# Nanobody trials against a Kentron aspartyl protease

The target is an aspartyl protease, or possibly one domain of it, from an unclassified Candidatus Kentron.

Target sequence: MGMFKKSVTVSNLFHMDKRFQADFWVDTGALYSFIPEDFLEEIHVEPTGKRNLILADGRTDTRLFGACNFEIDGFEEAVPCPIIFAPKASLFLLGATALENFGVGVDPISRDLKPILAVMGGFLASSGKAN

Starting nanobody binder, numbered sequentially along its chain: QVQLQESGGGLVQAGGSLRLSCAVSGISSGYLDIYWYRQAPGKQRELVAIIFKDLNIMYADSAKGRFTISRDNTKNTVYLQMDNLKPEDTAVYYCNARKGGRSYWGQGTQVTVSS

Predicted structure:
């Protein structure tokens, strides 16, 4: 899993003029995207609930949860994506649910996001090889 | 394949109510985030309400306190109950879902609120 960044414009779902742009680390190991809470507060994003997160060491952490519009550099569509309110000064993480909502995957050779087709069970190249 | 079909629109006097339905086929609606949008003539399409697959709900300011979104998985349908309707609510209402990077739209249902 290669580490690289993508420029993302984040906007309030209901007030598209309230927005910011930041570089997000692409992290397929994170289920949700993470945004520092002060940036969300600046664009008036209201939390809609909480999520219990299981950290890599097995500890749990409870964070506020919400959603924003994402516009990823290289893709024209603004896509609503779930986000976690992270502590101030945290990294911006682009998580698996955002990638799924955009229909993109990581290309490890180019270290960039690429559109993917839905893969029906057993049709991956490795599955075909195993037969 | 996912298909969405709206129904329940019509002509109503100001102060009245309508319930819109978004019938989902091809997948259980419980696996989808469902969005209600509206578009008035000459205006941009605007988001009105969302019900996420985990049942969290968000509303636009114009809808808060008057509209209620809900999901009935036994009928595979998402509803938008619209109360205390105003002429400015006049629009074509669309339900929308996303799956696998694809966006699925219904054909829309007209809501017209007369003064």
């Amino acid at each position: 899993m290669g580490m690289f960044k993508k420029s993302v414009t984040v906007s309030n779902l209901f007030h598209m003029d309230k927005r910011f742009q930041a570089d997000f680390w692409v992290d397929t190991g994170a289920l949700y995207s993470f945004i520092p809470e002060d940036f969300l507060e600046e664009i008036h994003v209201e939390p809609t609930g909480k999520r219990n997160l299981i950290l890599a060491d097995g500890r749990t952490d409870t964070r506020l949860f919400g959603a924003c519009n994402f516009e990823i550099d290289g893709f024209e569509e603004a896509v609503p994506c779930p986000i976690i309110f992270a502590p101030k000064a945290s990294l911006f993480l682009l998580g698996a649910t955002a990638l799924e909502n955009f229909g993109v995957g990581v290309d490890p050779i180019s270290r960039d996001l690429k559109p993917i087709l839905a893969v029906m069970g057993g049709f991956l190249a490795s599955s075909g090889k195993a037969n | 394949q996912v298909q969405l079909q709206e129904s329940g629109g019509g002509l109503v006097q100001a102060g009245g109510s309508l319930r819109l339905s978004c019938a989902v086929s091809g997948i259980s609606s419980g696996y989808l985030d469902i969005y209600w949008y509206r578009q008035a003539p000459g205006k941009q399409r605007e988001l009105v309400a969302i019900i996420f697959k985990d049942l969290n709900i968000m509303y636009a300011d114009s809808a808060k306190g008057r509209f209620t979104i809900s999901r009935d998985n036994t009928k595979n349908t998402v509803y938008l109950q619209m109360d205390n309707l105003k002429p400015e609510d006049t629009a074509v209402y669309y339900c929308n879902a996303r799956k696998g990077g694809r966006s699925y739209w219904g054909q829309g249902t007209q809501v017209t609120v007369s003064s």

All structures and binding outcomes here are computed predictions, untested by experiment.

## The CDR3 loop and its partners

Trial 1 changes the binder's aspartate 33 to asparagine and arginine 98 to glutamine. Against the starting design, our first reference, predicted binding is worse. In CDR3, Arg98 forms a salt bridge with the target's Glu77 and rests against its Val79. Neutral glutamine keeps only the Val79 contact, while Asn33 in CDR1 merely grazes the target's Asn101. The lost charge pair may contribute.

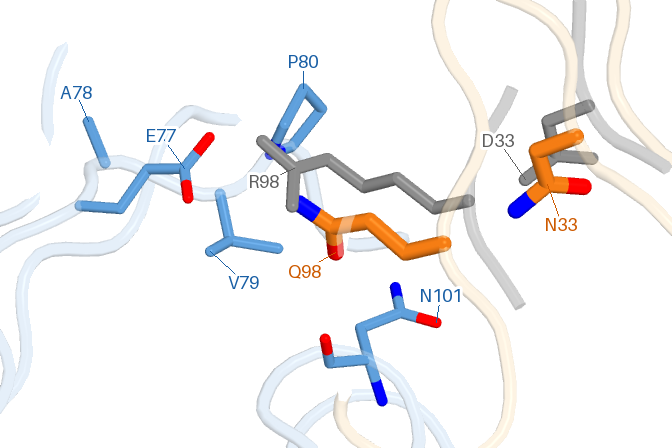
Arginine 98 to glutamine and aspartate 33 to asparagine near the target's Glu77, Val79 and Asn101, with old side chains gray, new ones orange and target residues blue. Only one of the repeated predictions is pictured each time, with dashes for its possible hydrogen bonds; the text counts only contacts that most of the models share.

Trial 2 takes tyrosine 35 to isoleucine, arginine 98 to isoleucine and serine 103 to aspartate. Engagement will likely be preserved, and the reference stays. The two isoleucines maintain contact with the target's Pro80 and Val79, but the Glu77 bridge disappears and Asp103 puts a like charge nearby. New contacts may compensate, including a hydrogen bond from binder Asn56 to target Thr48. The bridge thus appears dispensable in some settings.

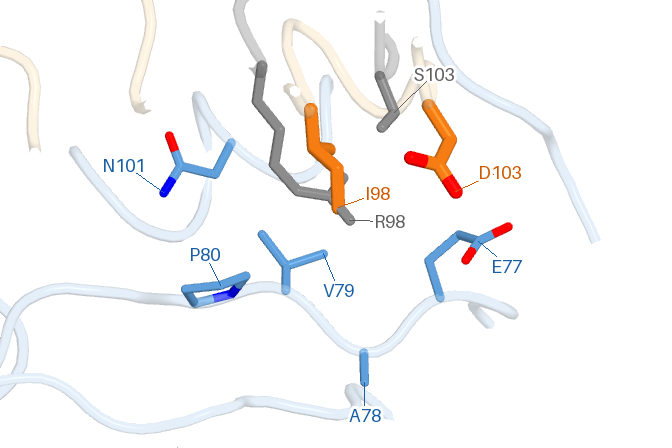
Arginine 98 to isoleucine and serine 103 to aspartate, with the target's Glu77, Val79 and Pro80.

Trial 3 pairs aspartate 54 to glutamine with glycine 101 to threonine. Predicted affinity is maintained, and neither is adopted. In CDR2, position 54 gives up its salt bridge with the target's Arg51. The backbone hydrogen bond from binder position 101 moves from Glu100 to Asn101 on a target helix, and binder Lys53 also bonds to Asn101. Losses and gains may balance.

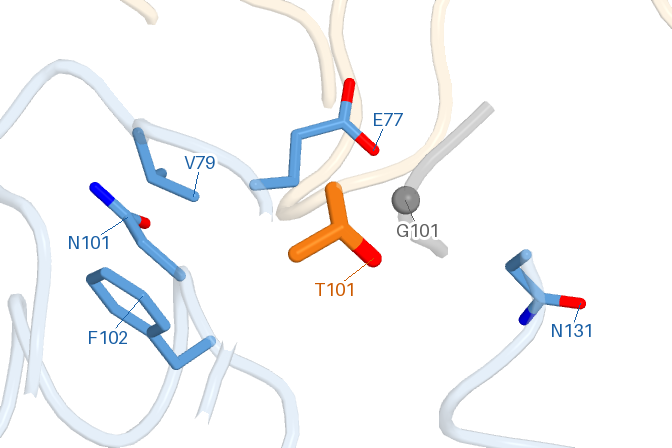
Glycine 101 to threonine near the target's Asn101 and Phe102, with the old binder laid onto the new pose.

Trial 4 changes phenylalanine 52 to proline and arginine 98 to asparagine. The variant is predicted to bind less well than the reference. The CDR2 ring that lies against the target's Ala67 gives way to a proline with no lasting contact, and the short Asn98 holds neither Glu77 nor Val79. Either loss could matter.

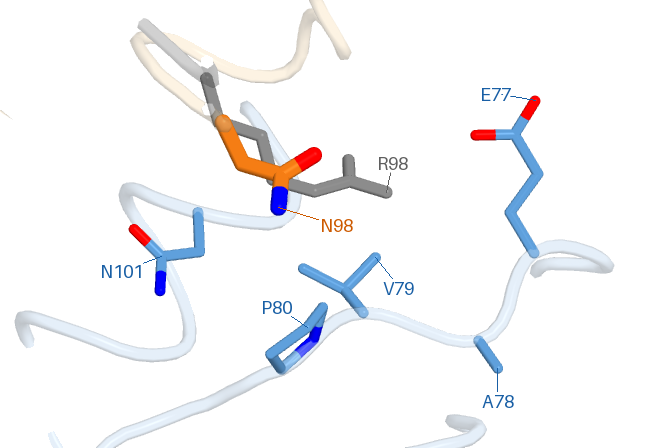
Arginine 98 to asparagine, with the target's Glu77, Val79, Pro80 and Asn101.

## CDR2 and the target's strands

With isoleucine 50 to tryptophan and tyrosine 59 to valine, trial 5 will likely impair engagement. Both positions are in CDR2. Ile50 only brushes the target's Leu13, whereas tryptophan spreads across Leu13, Ala67, Pro80 and Cys81. Position 59 remains at the fringe of the target's Phe14. The added contacts do not explain the decline, though the large ring may fit awkwardly.

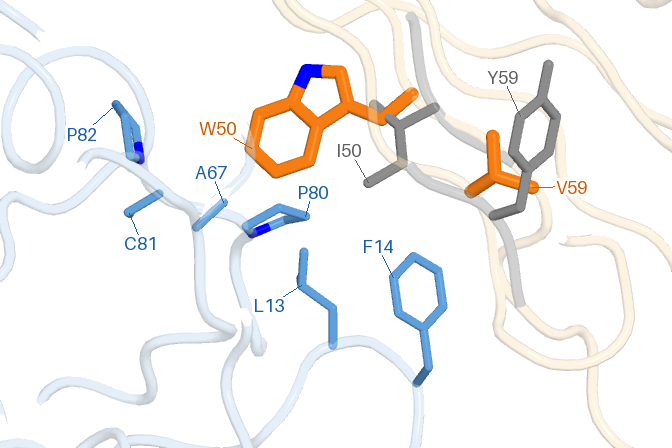
Isoleucine 50 to tryptophan and tyrosine 59 to valine, with the target's Leu13, Phe14, Ala67 and Pro80.

Trial 6 combines methionine 58 to leucine with arginine 98 to glutamine. Computed affinity worsens. Met58 in CDR2 spans the target's Leu13, Phe14, Thr48 and Ala67. As the binder repositions, leucine leaves the first two, a hydrophobic loop patch, and picks up Phe65 and Gly66. The Glu77 bridge also goes, so leucine's own effect is unclear.

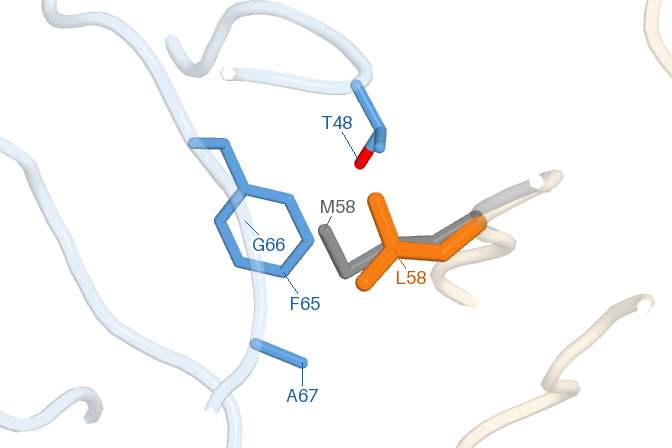
Methionine 58 to leucine beside the target's Thr48, Phe65, Gly66 and Ala67, with the old binder laid onto the new pose.

Trial 7 makes three replacements: serine 29 to valine, asparagine 56 to glutamine and tyrosine 59 to serine. Predicted binding is better, and this becomes the reference. Asn56 in CDR2 only skims the target's strands. Glutamine, one carbon longer, hydrogen-bonds to Thr48 and lies along Thr48, Phe65 and Gly66. Binder Lys99 also gains a salt bridge with target Glu100. Val29 has no stable contact and Ser59 very little, making Gln56 the likeliest contributor, though it is not isolated.

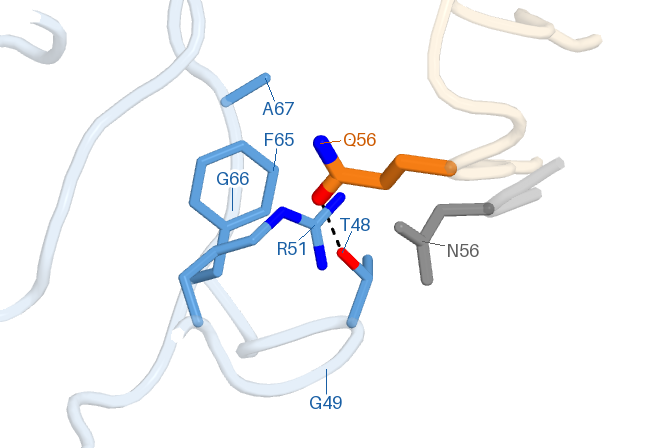
Asparagine 56 to glutamine, with the target's Thr48, Phe65 and Gly66.

If the binder takes on glutamine 56 to tryptophan, as in trial 8, its engagement will likely be impaired. The ring contacts the target's Thr48, Gly49 and Arg51, but loses the Thr48 hydrogen bond and leaves Phe65 and Gly66. This single replacement suggests that a slim side chain with a polar tip suits the site better than bulk.

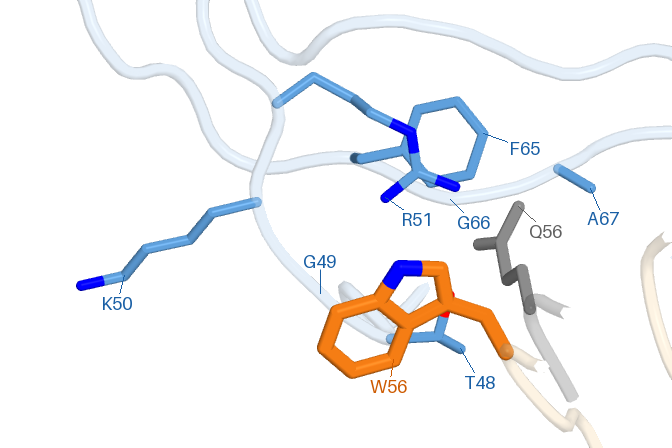
Glutamine 56 to tryptophan, with the target's Thr48, Gly49, Arg51 and Phe65.

Trial 9 changes only methionine 58 to valine. Predicted affinity improves, and valine enters the reference. It keeps the target's Leu13 and Phe14 while releasing Thr48 and Ala67, and binder Ile50 now meets target Pro80. A compact hydrophobic side chain may let its neighbours seat more closely, even though binder Asp61 comes near the like-charged target Glu46.

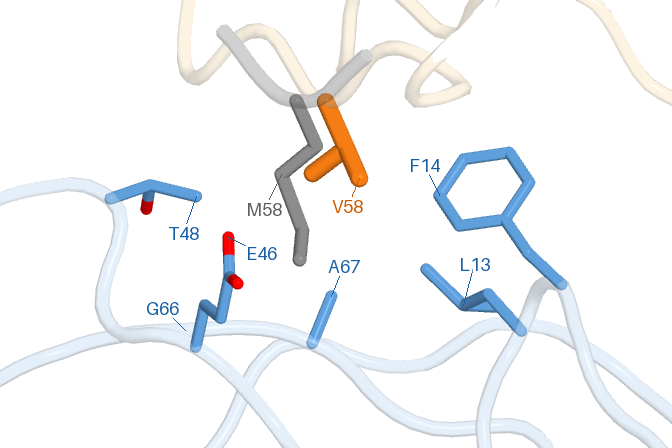
Methionine 58 to valine, with the target's Leu13, Phe14, Thr48 and Ala67.

## Around the target's Pro80

Trial 10, isoleucine 50 to phenylalanine, is predicted to bind far worse than the reference. Isoleucine touches both Leu13 and Pro80 of the target. Phenylalanine retains only Leu13, and binder Phe52 loses Pro80 as well. Together with the tryptophan variant, this suggests that the space suits a branched aliphatic group and accommodates rings poorly.

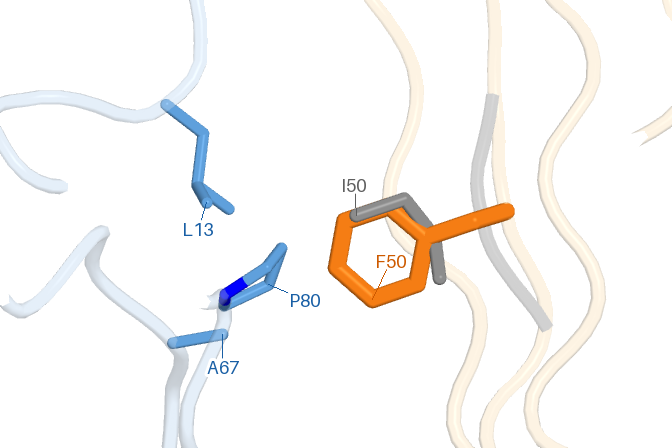
Isoleucine 50 to phenylalanine, with the target's Leu13, Ala67 and Pro80.

Trial 11 takes tyrosine 35 to phenylalanine and returns serine 59 to tyrosine. Engagement will likely be enhanced, and both pass into the reference. The CDR1 ring stays against the target's Pro80 without its hydroxyl, and position 59 still hardly reaches Phe14. Binder Ile50 loses Pro80, and binder Arg98 loses a hydrogen bond to the backbone of target Asn101. The contacts leave the gain unexplained.

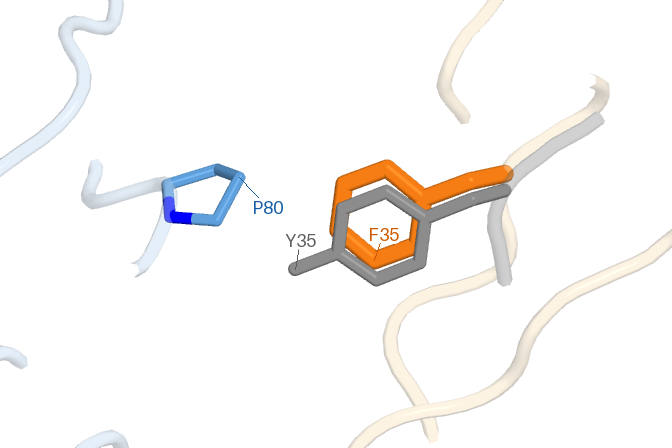
Tyrosine 35 to phenylalanine beside the target's Pro80.

Trial 12 changes phenylalanine 52 to methionine and aspartate 54 to glutamate. Modelled affinity falls sharply. Phe52 covers the target's Ala67, Pro80 and Pro82, while methionine reaches just Pro80 and Cys81. Glutamate keeps the charge but trades aspartate's Arg51 salt bridge and Tyr32 hydrogen bond for a backbone hydrogen bond with Arg51. Since position 54 lost its bridge in trial 3 without a net decline, the missing ring is a plausible cause.

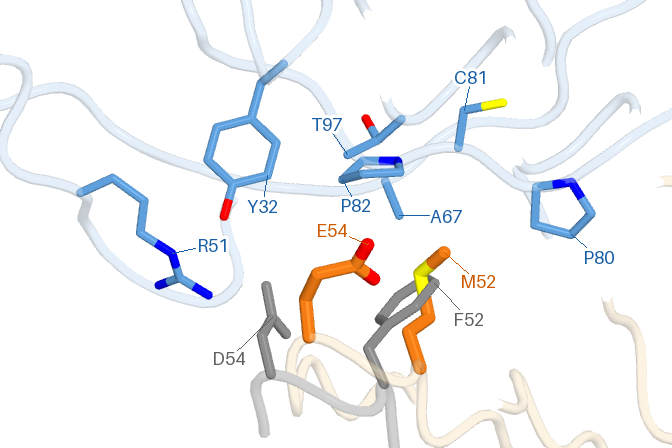
Phenylalanine 52 to methionine and aspartate 54 to glutamate, with the target's Tyr32, Arg51, Ala67, Pro80 and Pro82.

## The Thr48 and Gly66 surface

In trial 13, glutamine 56 to methionine with arginine 98 to glutamine gives much weaker predicted binding. In the reference, Gln56 hydrogen-bonds to the target's Thr48 and the backbone of Gly66. Methionine is similar in length but makes neither bond, lying against Phe65, Gly66 and Pro82 as the binder shifts. Position 98 also loses the target's Val79, so both replacements may contribute.

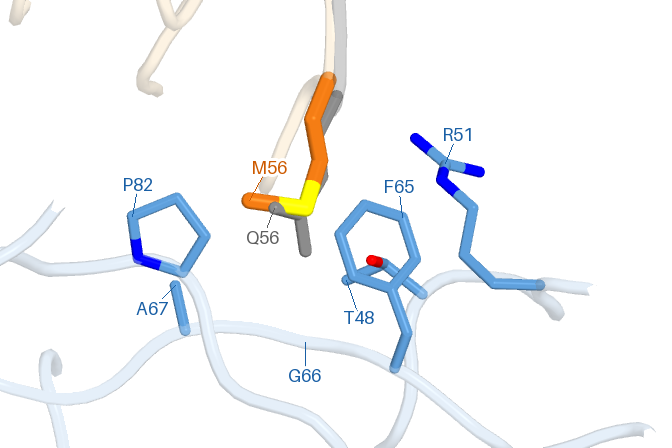
Glutamine 56 to methionine, with the target's Thr48, Phe65, Gly66 and Pro82.

Trial 14 introduces aspartate 33 to histidine and glutamine 56 to valine. Engagement will likely be severely impaired. His33 gains a hydrogen bond to the target's Asn101, but the short, nonpolar Val56 keeps only Phe65. The binder settles differently, exchanging contacts along the target helix and losing the bridge from its Asp54 to target Arg51. Again, the loss of glutamine's hydrogen bonds accompanies a decline.

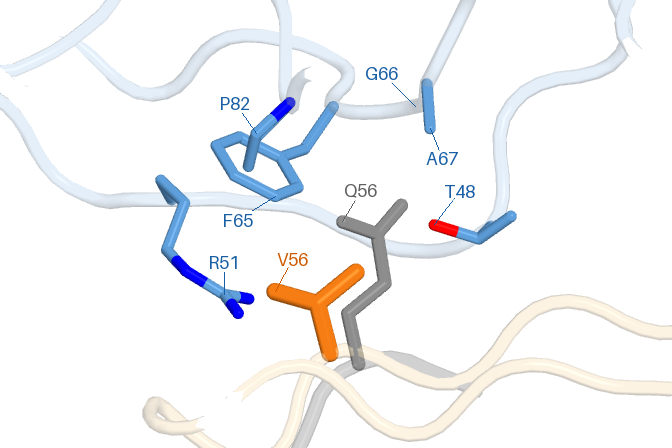
Glutamine 56 to valine, with the target's Thr48, Phe65 and Gly66.

## The hydrophobic patch and its polar edges

Trial 15 changes isoleucine 50 to lysine and isoleucine 57 to tyrosine. Computed affinity drops steeply. In the reference, Ile50 rests on the target's Leu13, and Ile57 in CDR2 just grazes Thr48. The variant cannot be placed reliably, so its contacts are unknown. A charge in this hydrophobic patch could be costly, but the tyrosine cannot be ruled out.

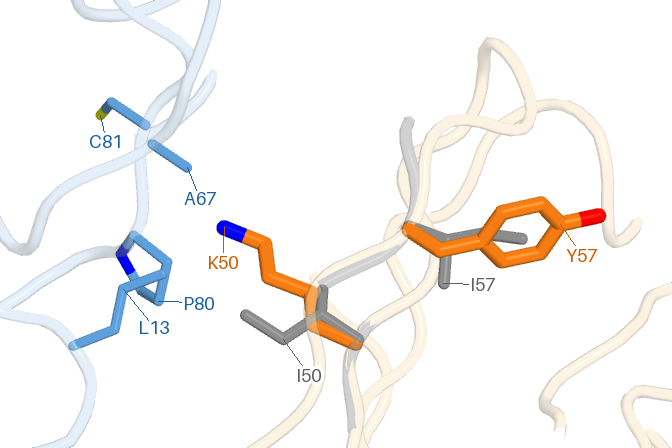
Isoleucine 50 to lysine and isoleucine 57 to tyrosine, laid onto the earlier design's pose near the target's Leu13, Ala67 and Pro80.

Trial 16 pairs phenylalanine 35 to serine with lysine 53 to arginine. Predicted binding is better, and both join the reference. In CDR2, arginine keeps lysine's hydrogen bond to the target's Asn101 and adds a salt bridge with Glu100. Its broad guanidinium group may suit these adjacent helix residues. Ser35 lets go of the target's Pro80, but binder Ile50 moves there from Leu13, perhaps making the ring unnecessary. The gain belongs to the pair.

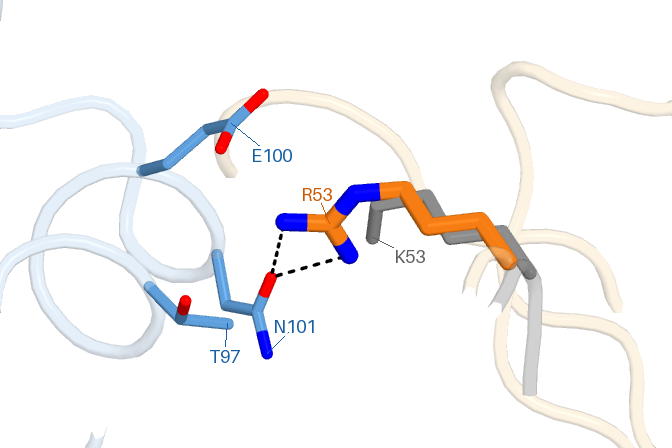
Lysine 53 to arginine, with the target's Thr97, Glu100 and Asn101.

With serine 103 to aspartate alone, trial 17 will likely impair engagement. This CDR3 serine lightly touches the target's Glu77, and aspartate brings a negative charge beside it. Repulsion probably outweighs new hydrogen bonds from binder Asp33 and Arg98 to target Asn101. In trial 2, the accompanying replacements may have masked that cost.

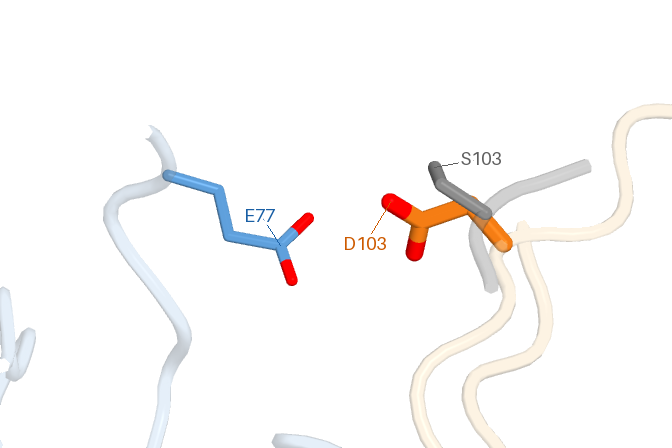
Serine 103 to aspartate beside the target's Glu77.

Trial 18 changes isoleucine 50 to serine. Predicted affinity worsens. The small polar side chain no longer reaches the target's Pro80, and binder Phe52 loses target Cys81. Shrinking this position probably leaves a gap in the hydrophobic contact.

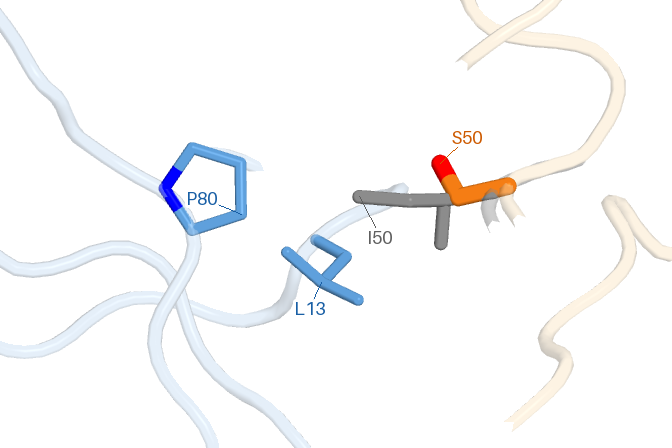
Isoleucine 50 to serine, with the target's Leu13 and Pro80.

## The whole interface

The best design comes from trial 16 and is predicted to bind far better than the start, with a confidently modelled interface. It carries Val29, Ser35, Arg53, Gln56 and Val58.

Final sequence: QVQLQESGGGLVQAGGSLRLSCAVSGISVGYLDISWYRQAPGKQRELVAIIFRDLQIVYADSAKGRFTISRDNTKNTVYLQMDNLKPEDTAVYYCNARKGGRSYWGQGTQVTVSS

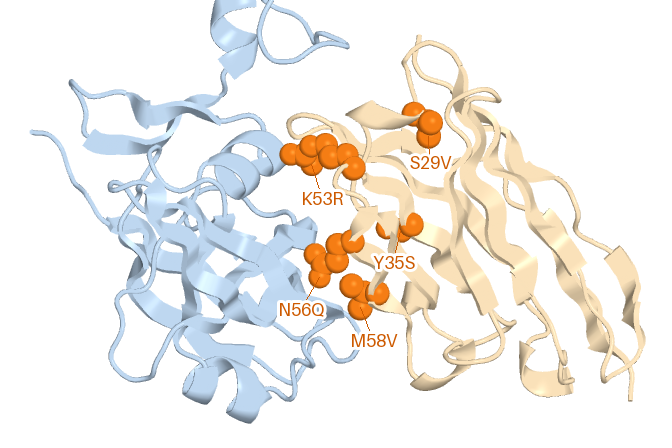
The final complex, with the target pale blue, the binder pale orange and side chains that differ from the start as orange spheres.

The predictions favor an interface carried mainly by CDR2, with a closely fitted hydrophobic centre. That means isoleucine at binder position 50 against the target's Pro80, and an aromatic ring at 52 over Ala67 and Pro80 through Pro82. A compact valine at 58 meets the target's Leu13 and Phe14, supported by framework Leu47 and Ala60. Position 35 can do without a ring, at least alongside Arg53.

Around that centre, they favor matched polar groups: binder Gln56 bonding to target Thr48 and the Gly66 backbone, and binder Arg53 engaging target Glu100 and Asn101. Binder Asp54 bonds to target Tyr32, and the Gly101 backbone to target Asn101. Binder Arg98, at target Glu77 and Val79, looks worth keeping, although it was never replaced alone.

The predictions disfavor aromatic or small polar side chains at binder position 50, and probably charged ones too. They also disfavor trading the amide at 56 for a hydrophobic group, or placing an acid at 103 beside the target's Glu77.